Mutating a minibinder against molybdopterin synthase

The target was the molybdopterin synthase catalytic subunit from Bacteroidota.

Target sequence: MSKKVFIEGAISPEFIAESIAENVVKAIEYTAYEEMANEALTAVREKAFAEFDLVCMHIYHSLGVVKAGEICLFVFVSAGHRTSVYKATEAIVNWIKTDVPIFGKEIFENEDFIWKQNK

Starting binder sequence: DDPNVYEVPLNFNFDANGVSVLDFTFPDGRTLRVTAVRRRDPDNPNLMTLSLLLVLTLPDGRERYGSIVIEYPKDPNPDVVPPVTLRIPR

The two are predicted to dock like this:
């Protein structure tokens, strides 16, 4: 949902401090249409092998709740040329983000805190 | 524990630009340079991207290349980074 832009009355220092704290993400919950996501990932792998001179490729993505500091996406490639490795990894990550139906719901640390203090 | 691999835990030391360079030498004469770059994801400021370029140099000077990209949700404590251990075949 969009954040509220207009605040009744003067904006207090306490409101600003609480609003900043509200934006700290503690976790992301990932879901996917798994059959469609696996098909899309297969297509990403095939496209990468066809376009780049790669030796090896591994792609993993988490599902469920992933806490701050925990891995949600892992991509590894190897190749005989340095530029191929850079280009392939960049392309694969972009294709995953645009073509693979994986969805993240951000979980914020202080949403309840702000609500309780203002009410 | 696996006699067929060298396990290489990565102890990053990021500079002000988010770059850490690690160098390893193996008993078989190979060397490994890991260049790590840590940045916020350009499309989502709540995600961090840890990019690793791996350059393995063989005893005869030939090079092999790898790249790893890891994404993880950002922690307010910048010291919180996923632990990474590479497994390099002997």
């Amino acid at each position: 949902m969009s954040k509220k832009v207009f605040i009744e009355g003067a904006i207090s220092p306490e409101f600003i401090a609480e609003s900043i704290a509200e934006n700290v993400v503690k976790a992301i919950e990932y879901t996917a249409y798994e059959e469609m996501a696996n098909e899309a990932l297969t297509a990403v792998r095939e496209k990468a092998f066809a376009e780049f001179d790669l030796v090896c490729m591994h792609i993993y993505h988490s599902l469920g709740v992933v806490k701050a500091g925990e891995i949600c996406l892992f991509v590894f490639v190897s190749a005989g040329h340095r530029t191929s490795v850079y280009k392939a990894t960049e392309a694969i990550v972009n294709w995953i983000k645009t073509d693979v139906p994986i969805f993240g719901k951000e979980i914020f640390e202080n949403e309840d805190f702000i609500w309780k203090q203002n009410k | 524990d696996d006699p067929n691999v060298y396990e290489v835990p990565l102890n990053f030391n990021f500079d002000a630009n988010g770059v850490s360079v690690l160098d390893f030498t193996f008993p078989d004469g190979r060397t490994l340079r890991v260049t790590a770059v840590r940045r916020r994801d350009p499309d989502n400021p709540n995600l961090m991207t840890l990019s690793l370029l791996l350059v393995l140099t063989l005893p005869d000077g030939r090079e092999r290349y790898g790249s790893i990209v890891i994404e993880y949700p950002k922690d307010p404590n910048p010291d919180v980074v996923p632990p990474v251990t590479l497994r390099i075949p002997r």

All structures and binding effects here are computed estimates that only experiments could confirm.

Trial 1. Mutating binder tyrosine 65 to glutamine, isoleucine 68 to valine and proline 82 to tyrosine was expected to reduce affinity sharply. On the binder's fifth strand, Gln65 kept the backbone hydrogen bond to target Ala79 but lost the ring's packing against Gly80, His81 and Arg82. Val68 still met target Phe74 and Phe76, while loop residue 82 moved from Ile71 to Gly69. Lost packing was a plausible cause, though no mutation was isolated, and the starting design remained the current lead.

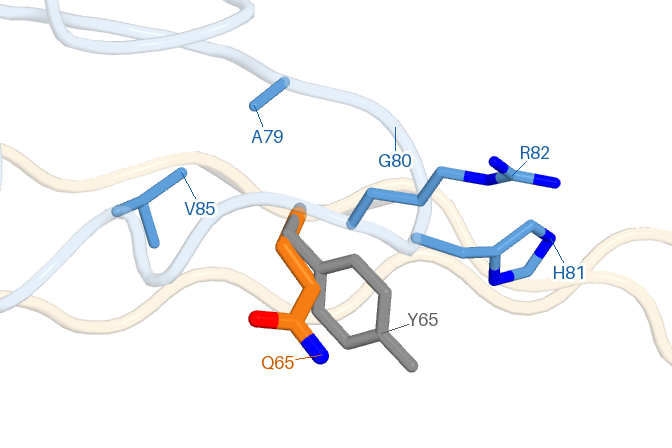
Tyrosine 65 to glutamine near target Ala79, His81, Arg82 and Val85, with the old side chain gray, the new one orange and target residues blue. Here and below, any dashes link polar atoms that lie close in one sampled model; the description keeps to bonds found in a majority of the models.

Trial 2. With binder isoleucine 68 to phenylalanine alone, predicted affinity fell steeply. Both side chains lay against target Phe74 and Phe76, so the contacts did not explain the drop. A rigid ring may have fitted poorly beside two others, and the mutation was discarded.

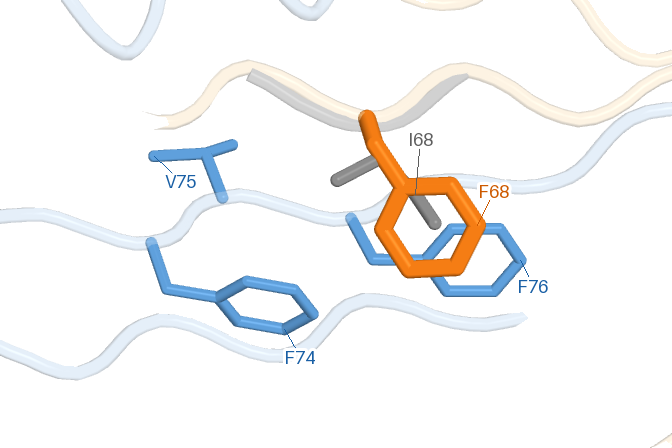
Isoleucine 68 to phenylalanine beside target Phe74, Val75 and Phe76.

Trial 3. Binder glutamate 71 to alanine was predicted to be harmless, though no improvement on the current lead. This fifth-strand position kept its backbone hydrogen bonds to target Cys72 and Leu73 but gave up a salt bridge to Lys97. Binder Asp43 joined Asp41 in pairing with that lysine, which may have compensated.

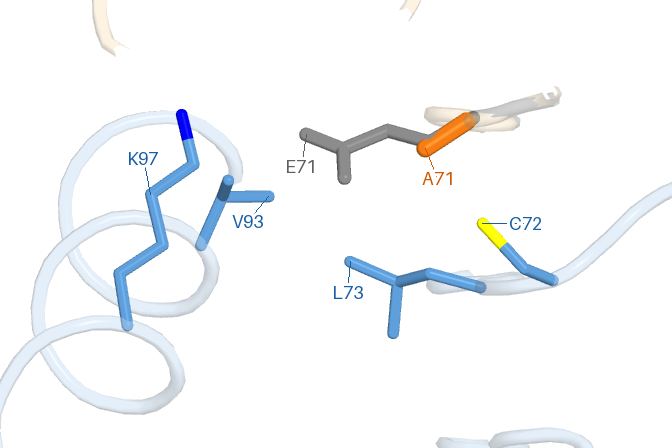
Glutamate 71 to alanine near target Cys72, Leu73 and Lys97.

Trial 4. Changing valine 80 to histidine in a binder loop left predicted affinity about the same. Valine had only grazed the target, whereas histidine lay against Gly69 and hydrogen-bonded to its backbone. Binder Leu47 and Asp75 lost their packing on target Ile28 and Ala68, perhaps cancelling the gain. The current lead stood.

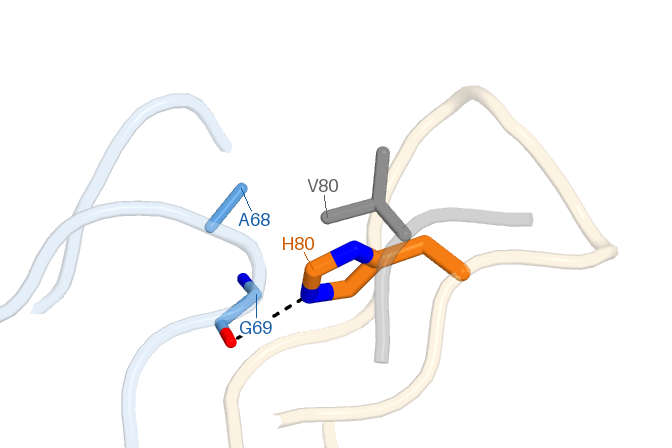
Valine 80 to histidine beside target Ala68 and Gly69.

Trial 5. Binder proline 73 to tryptophan was expected to hurt. In the fifth strand, proline had nestled against target Ile28, Val66, Lys67 and Ala68. Tryptophan added a backbone hydrogen bond to Glu70 and reached Glu106, but left Val66 and Lys67, while binder Asn46, Leu47 and Pro76 lost contacts. The ring was probably too bulky for this spot, and it was not kept.

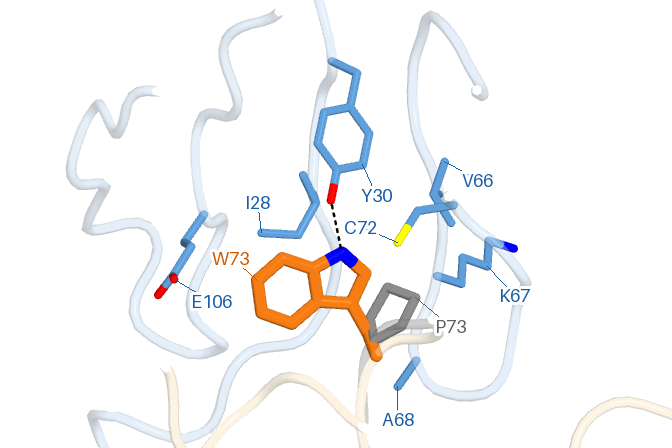
Proline 73 to tryptophan among target Ile28, Val66, Lys67, Ala68 and Glu106.

Trial 6. After binder glycine 66 to arginine, the modelled interface was neither better nor worse. Glycine had made little contact from the fifth strand, and arginine's long side chain lay along target Phe76 and Ser78. There was apparently room here but little to gain, so glycine stayed.

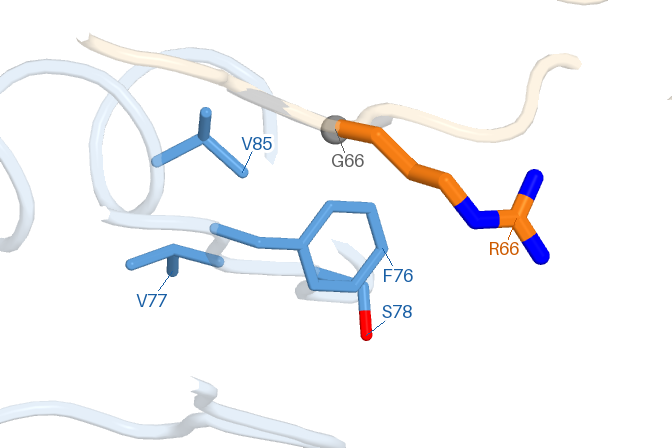
Glycine 66 to arginine near target Phe76, Val77 and Ser78.

Trial 7. Binder leucine 53 to glutamine, tyrosine 65 to isoleucine and tyrosine 72 to leucine were together predicted to be very harmful. Ile65 and the fourth strand's Gln53 both reached target Tyr86, and Leu72 kept the contact with Gly69. As in trial 1, however, position 65 lost Gly80 and His81. That hinted at a need for the ring's reach, without proving it, and the set was dropped.

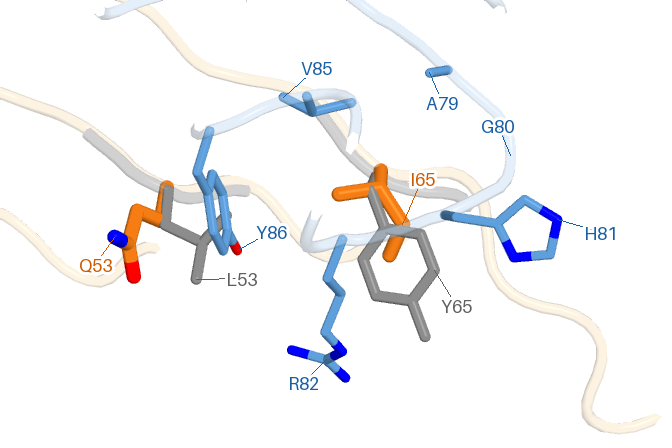
Tyrosine 65 to isoleucine and leucine 53 to glutamine near target His81, Arg82, Val85 and Tyr86.

Trial 8. Binder isoleucine 68 to leucine made little difference to predicted affinity, and the current lead held. Leucine touched the same target Phe74 and Phe76 as every other residue tried here. Set beside trial 2, this suggested that the site suited an aliphatic side chain of about isoleucine's size.

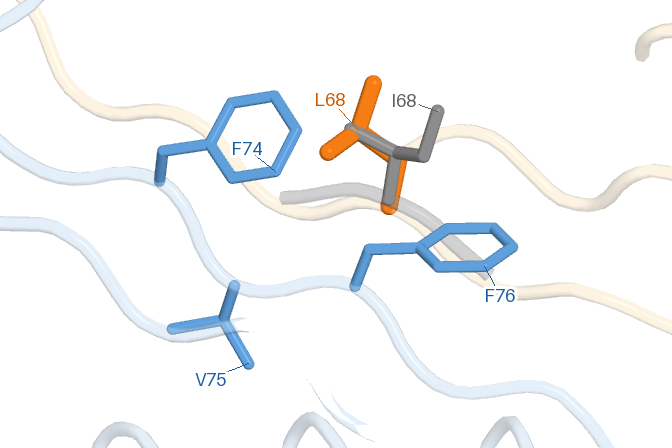
Isoleucine 68 to leucine beside target Phe74, Val75 and Phe76.

Trial 9. Binder proline 73 to valine was expected to enhance affinity. Valine preserved the packing on target Ile28, Val66, Lys67 and Ala68 and added a backbone hydrogen bond to Glu70. Unlike proline, it has a backbone NH to donate, and it favors strands. Tryptophan had made that bond too, so the benefit probably also required a compact fit. Elsewhere, binder Tyr72 gained target Ile71 and Asp43 paired with Lys97, while Asn44 let go of Glu106. This design became the current lead.

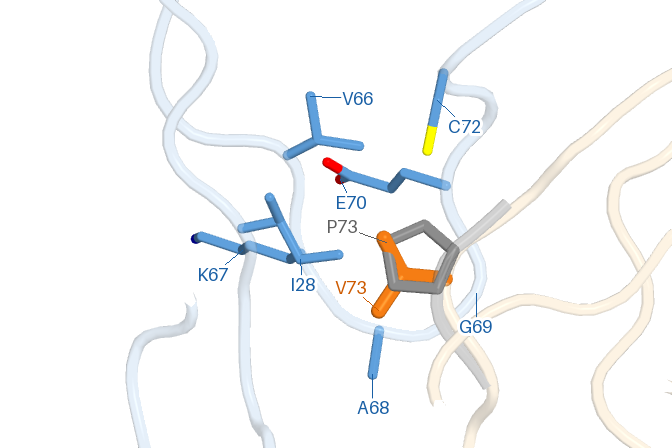
Proline 73 to valine among target Ile28, Val66, Lys67, Ala68, Gly69 and Glu70.

Trial 10. When binder leucine 47 to phenylalanine, glutamate 71 to glutamine and valine 80 to methionine were added, the modelled interface deteriorated. From the fourth strand, Phe47 extended beyond target Ile28 to Tyr30 and Cys72, and Met80 settled on Gly69. Gln71 lost both the Lys97 salt bridge and side-chain packing on Leu73. Alanine had done without that bridge, so its loss alone seemed an unlikely explanation. None of these mutations was kept.

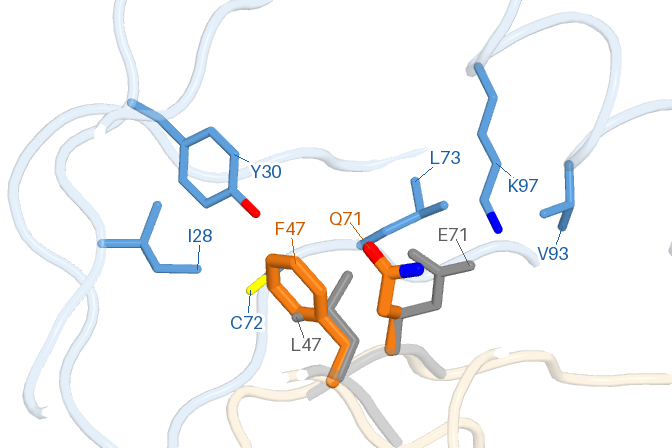
Glutamate 71 to glutamine and leucine 47 to phenylalanine near target Ile28, Tyr30, Cys72, Leu73 and Lys97.

Trial 11. Binder glutamate 71 to lysine was expected neither to help nor to hurt. Target Lys97 lost its salt bridges to this position and to binder Asp41, although Asp43 remained engaged. Like alanine, lysine kept the backbone bonds and the packing on target Leu73, suggesting that these mattered more than charge. The current lead retained glutamate.

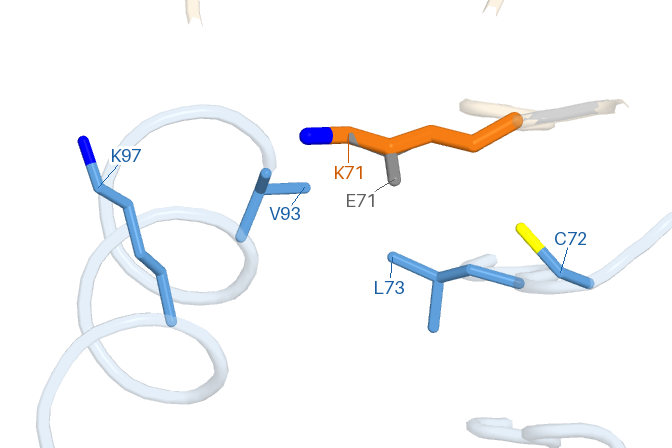
Glutamate 71 to lysine near target Cys72, Leu73 and Lys97.

Trial 12. Predicted affinity fell far below the current lead's with binder leucine 47 to aspartate, valine 55 to isoleucine and serine 67 to asparagine. Asn67 reproduced serine's fifth-strand contacts with target Val77, Val85 and Thr89, and Ile55 in the fourth strand still only brushed Arg82. Asp47 lost hold of Ile28, and binder Asp41 and Asp43 both released Lys97. A charge facing a hydrophobic partner may have unsettled this region, though its effect was not isolated. The set was abandoned.

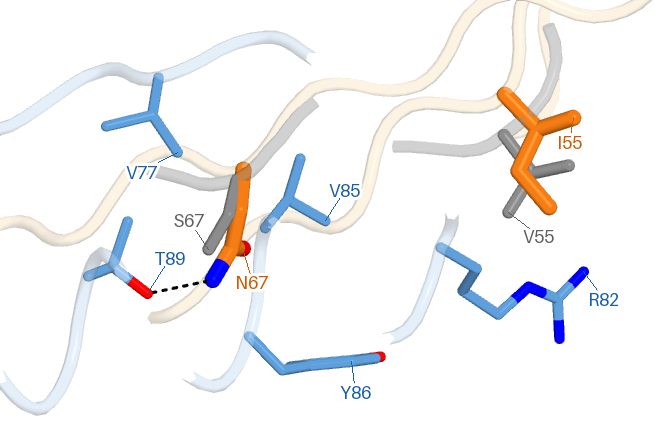
Serine 67 to asparagine and valine 55 to isoleucine near target Val77, Arg82, Val85 and Thr89.

Trial 13. Binder valine 73 to tyrosine, lysine 74 to tyrosine and aspartate 75 to leucine were jointly expected to hurt badly. Tyr73 stretched to target Val25, Lys26 and Ala27 but left Val66, and neighboring binder Tyr72 lost Gly69 and Ile71. In the following loop, Tyr74 hardly met the target, and Leu75 lost aspartate's packing on Ala68. Bulk at 73 was again a suspect, and the current lead stayed.

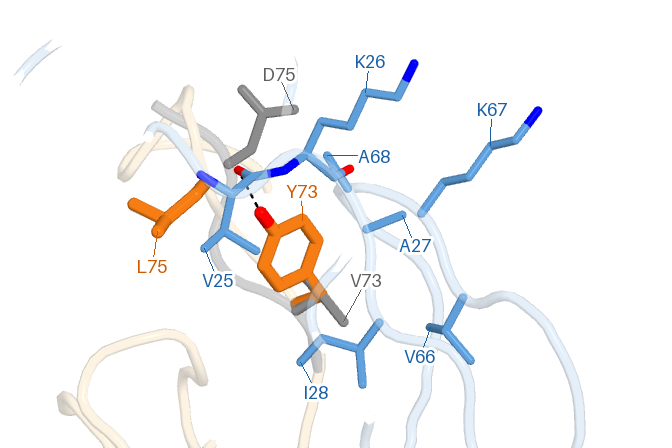
Valine 73 to tyrosine and aspartate 75 to leucine near target Val25, Lys26, Ile28, Val66 and Ala68.

Trial 14. Binder aspartate 41 to leucine, glycine 66 to tryptophan and valine 73 to glutamine made the modelled interface deteriorate severely. Leucine could not maintain the loop's salt bridge to target Lys97, and binder Asp43 lost its bridge too. Trp66 lay on target Phe76 and Ser78, as arginine had. Gln73 hydrogen-bonded to the Val25 backbone but left Val66. Any of these changes could have contributed, and all were discarded.

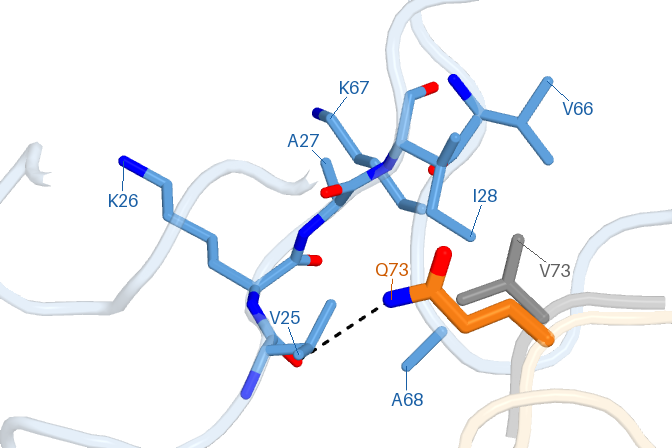
Valine 73 to glutamine near target Val25, Ile28, Val66, Lys67 and Ala68.

Trial 15. Proline 82 to arginine, in a binder loop, was predicted to be harmful. Arginine traded proline's packing on target Ile71 for contact with Gly69 and a hydrogen bond to its backbone, while binder Asp75 slipped off Ala68. An exposed hydrogen bond was probably a poor substitute for hydrophobic contact and proline's rigidity, so proline stayed.

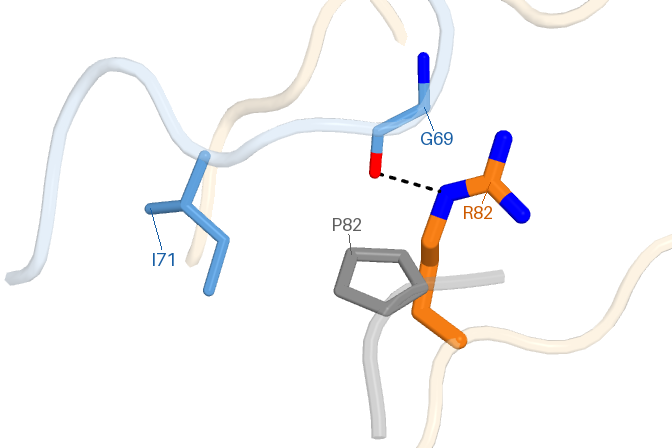
Proline 82 to arginine beside target Gly69 and Ile71.

Trial 16. With binder serine 67 to histidine, lysine 74 to arginine and proline 76 to alanine, predicted affinity rose. His67 kept the hydrogen bonds to target Val77 and Thr89 and the packing on Val85 and Thr89, and its ring also reached Tyr86. In the loop, Ala76 rested on target Val24, which proline had only skimmed in the current lead, while Arg74 stayed peripheral. Fuller contact with the target helix was a plausible reason, but the credit could not be divided. All three mutations were kept.

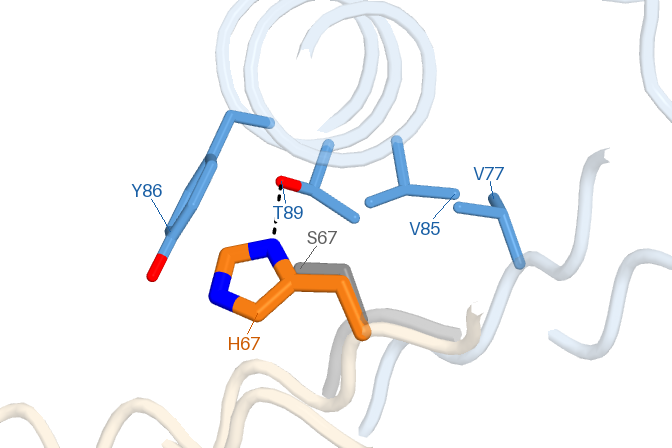
Serine 67 to histidine near target Val77, Val85, Tyr86 and Thr89.

The design from trial 16 was the best overall, with a confidently predicted interface. It differed from the start at His67, Val73, Arg74 and Ala76.

Final binder sequence: DDPNVYEVPLNFNFDANGVSVLDFTFPDGRTLRVTAVRRRDPDNPNLMTLSLLLVLTLPDGRERYGHIVIEYVRDANPDVVPPVTLRIPR

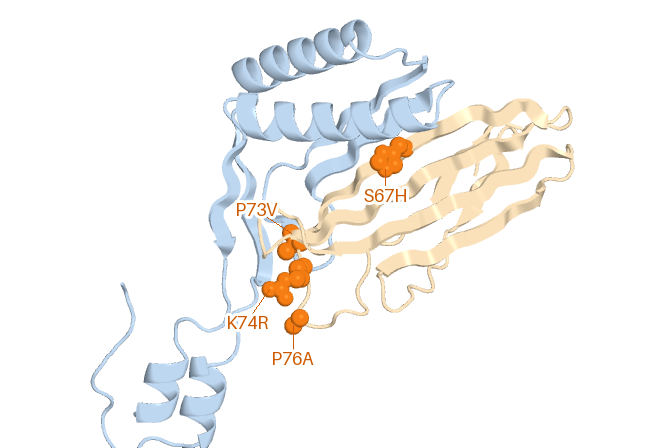
The final complex, with the target pale blue, the binder pale orange and side chains that differ from the start as orange spheres.

For this target, the predictions favored a binder strand, residues 65 to 73, paired backbone to backbone with the target from Ala79 to Gly69. Along it they favored Tyr65 covering target Gly80, His81 and Arg82, isoleucine or leucine at 68 against Phe74 and Phe76, and compact Val73 against Ile28 and Val66. His67 suited the target helix, though it was only tested alongside other mutations. Binder Val69 and Ile70, never varied, supplied hydrophobic packing on target Thr89 and Val93 and on Ile71 and Phe74, respectively.

Away from that strand, the better models kept binder Pro82 on target Ile71 and an acidic loop beside Lys97. Binder position 71 tolerated alanine or lysine, and extra contacts from 66 or 80 brought no predicted gain. The predictions argued against phenylalanine at 68, tryptophan at 73 and arginine at 82. Less certainly, since these came in combinations, they disfavored removing the ring at 65, placing aspartate at 47, or putting other large side chains at 73.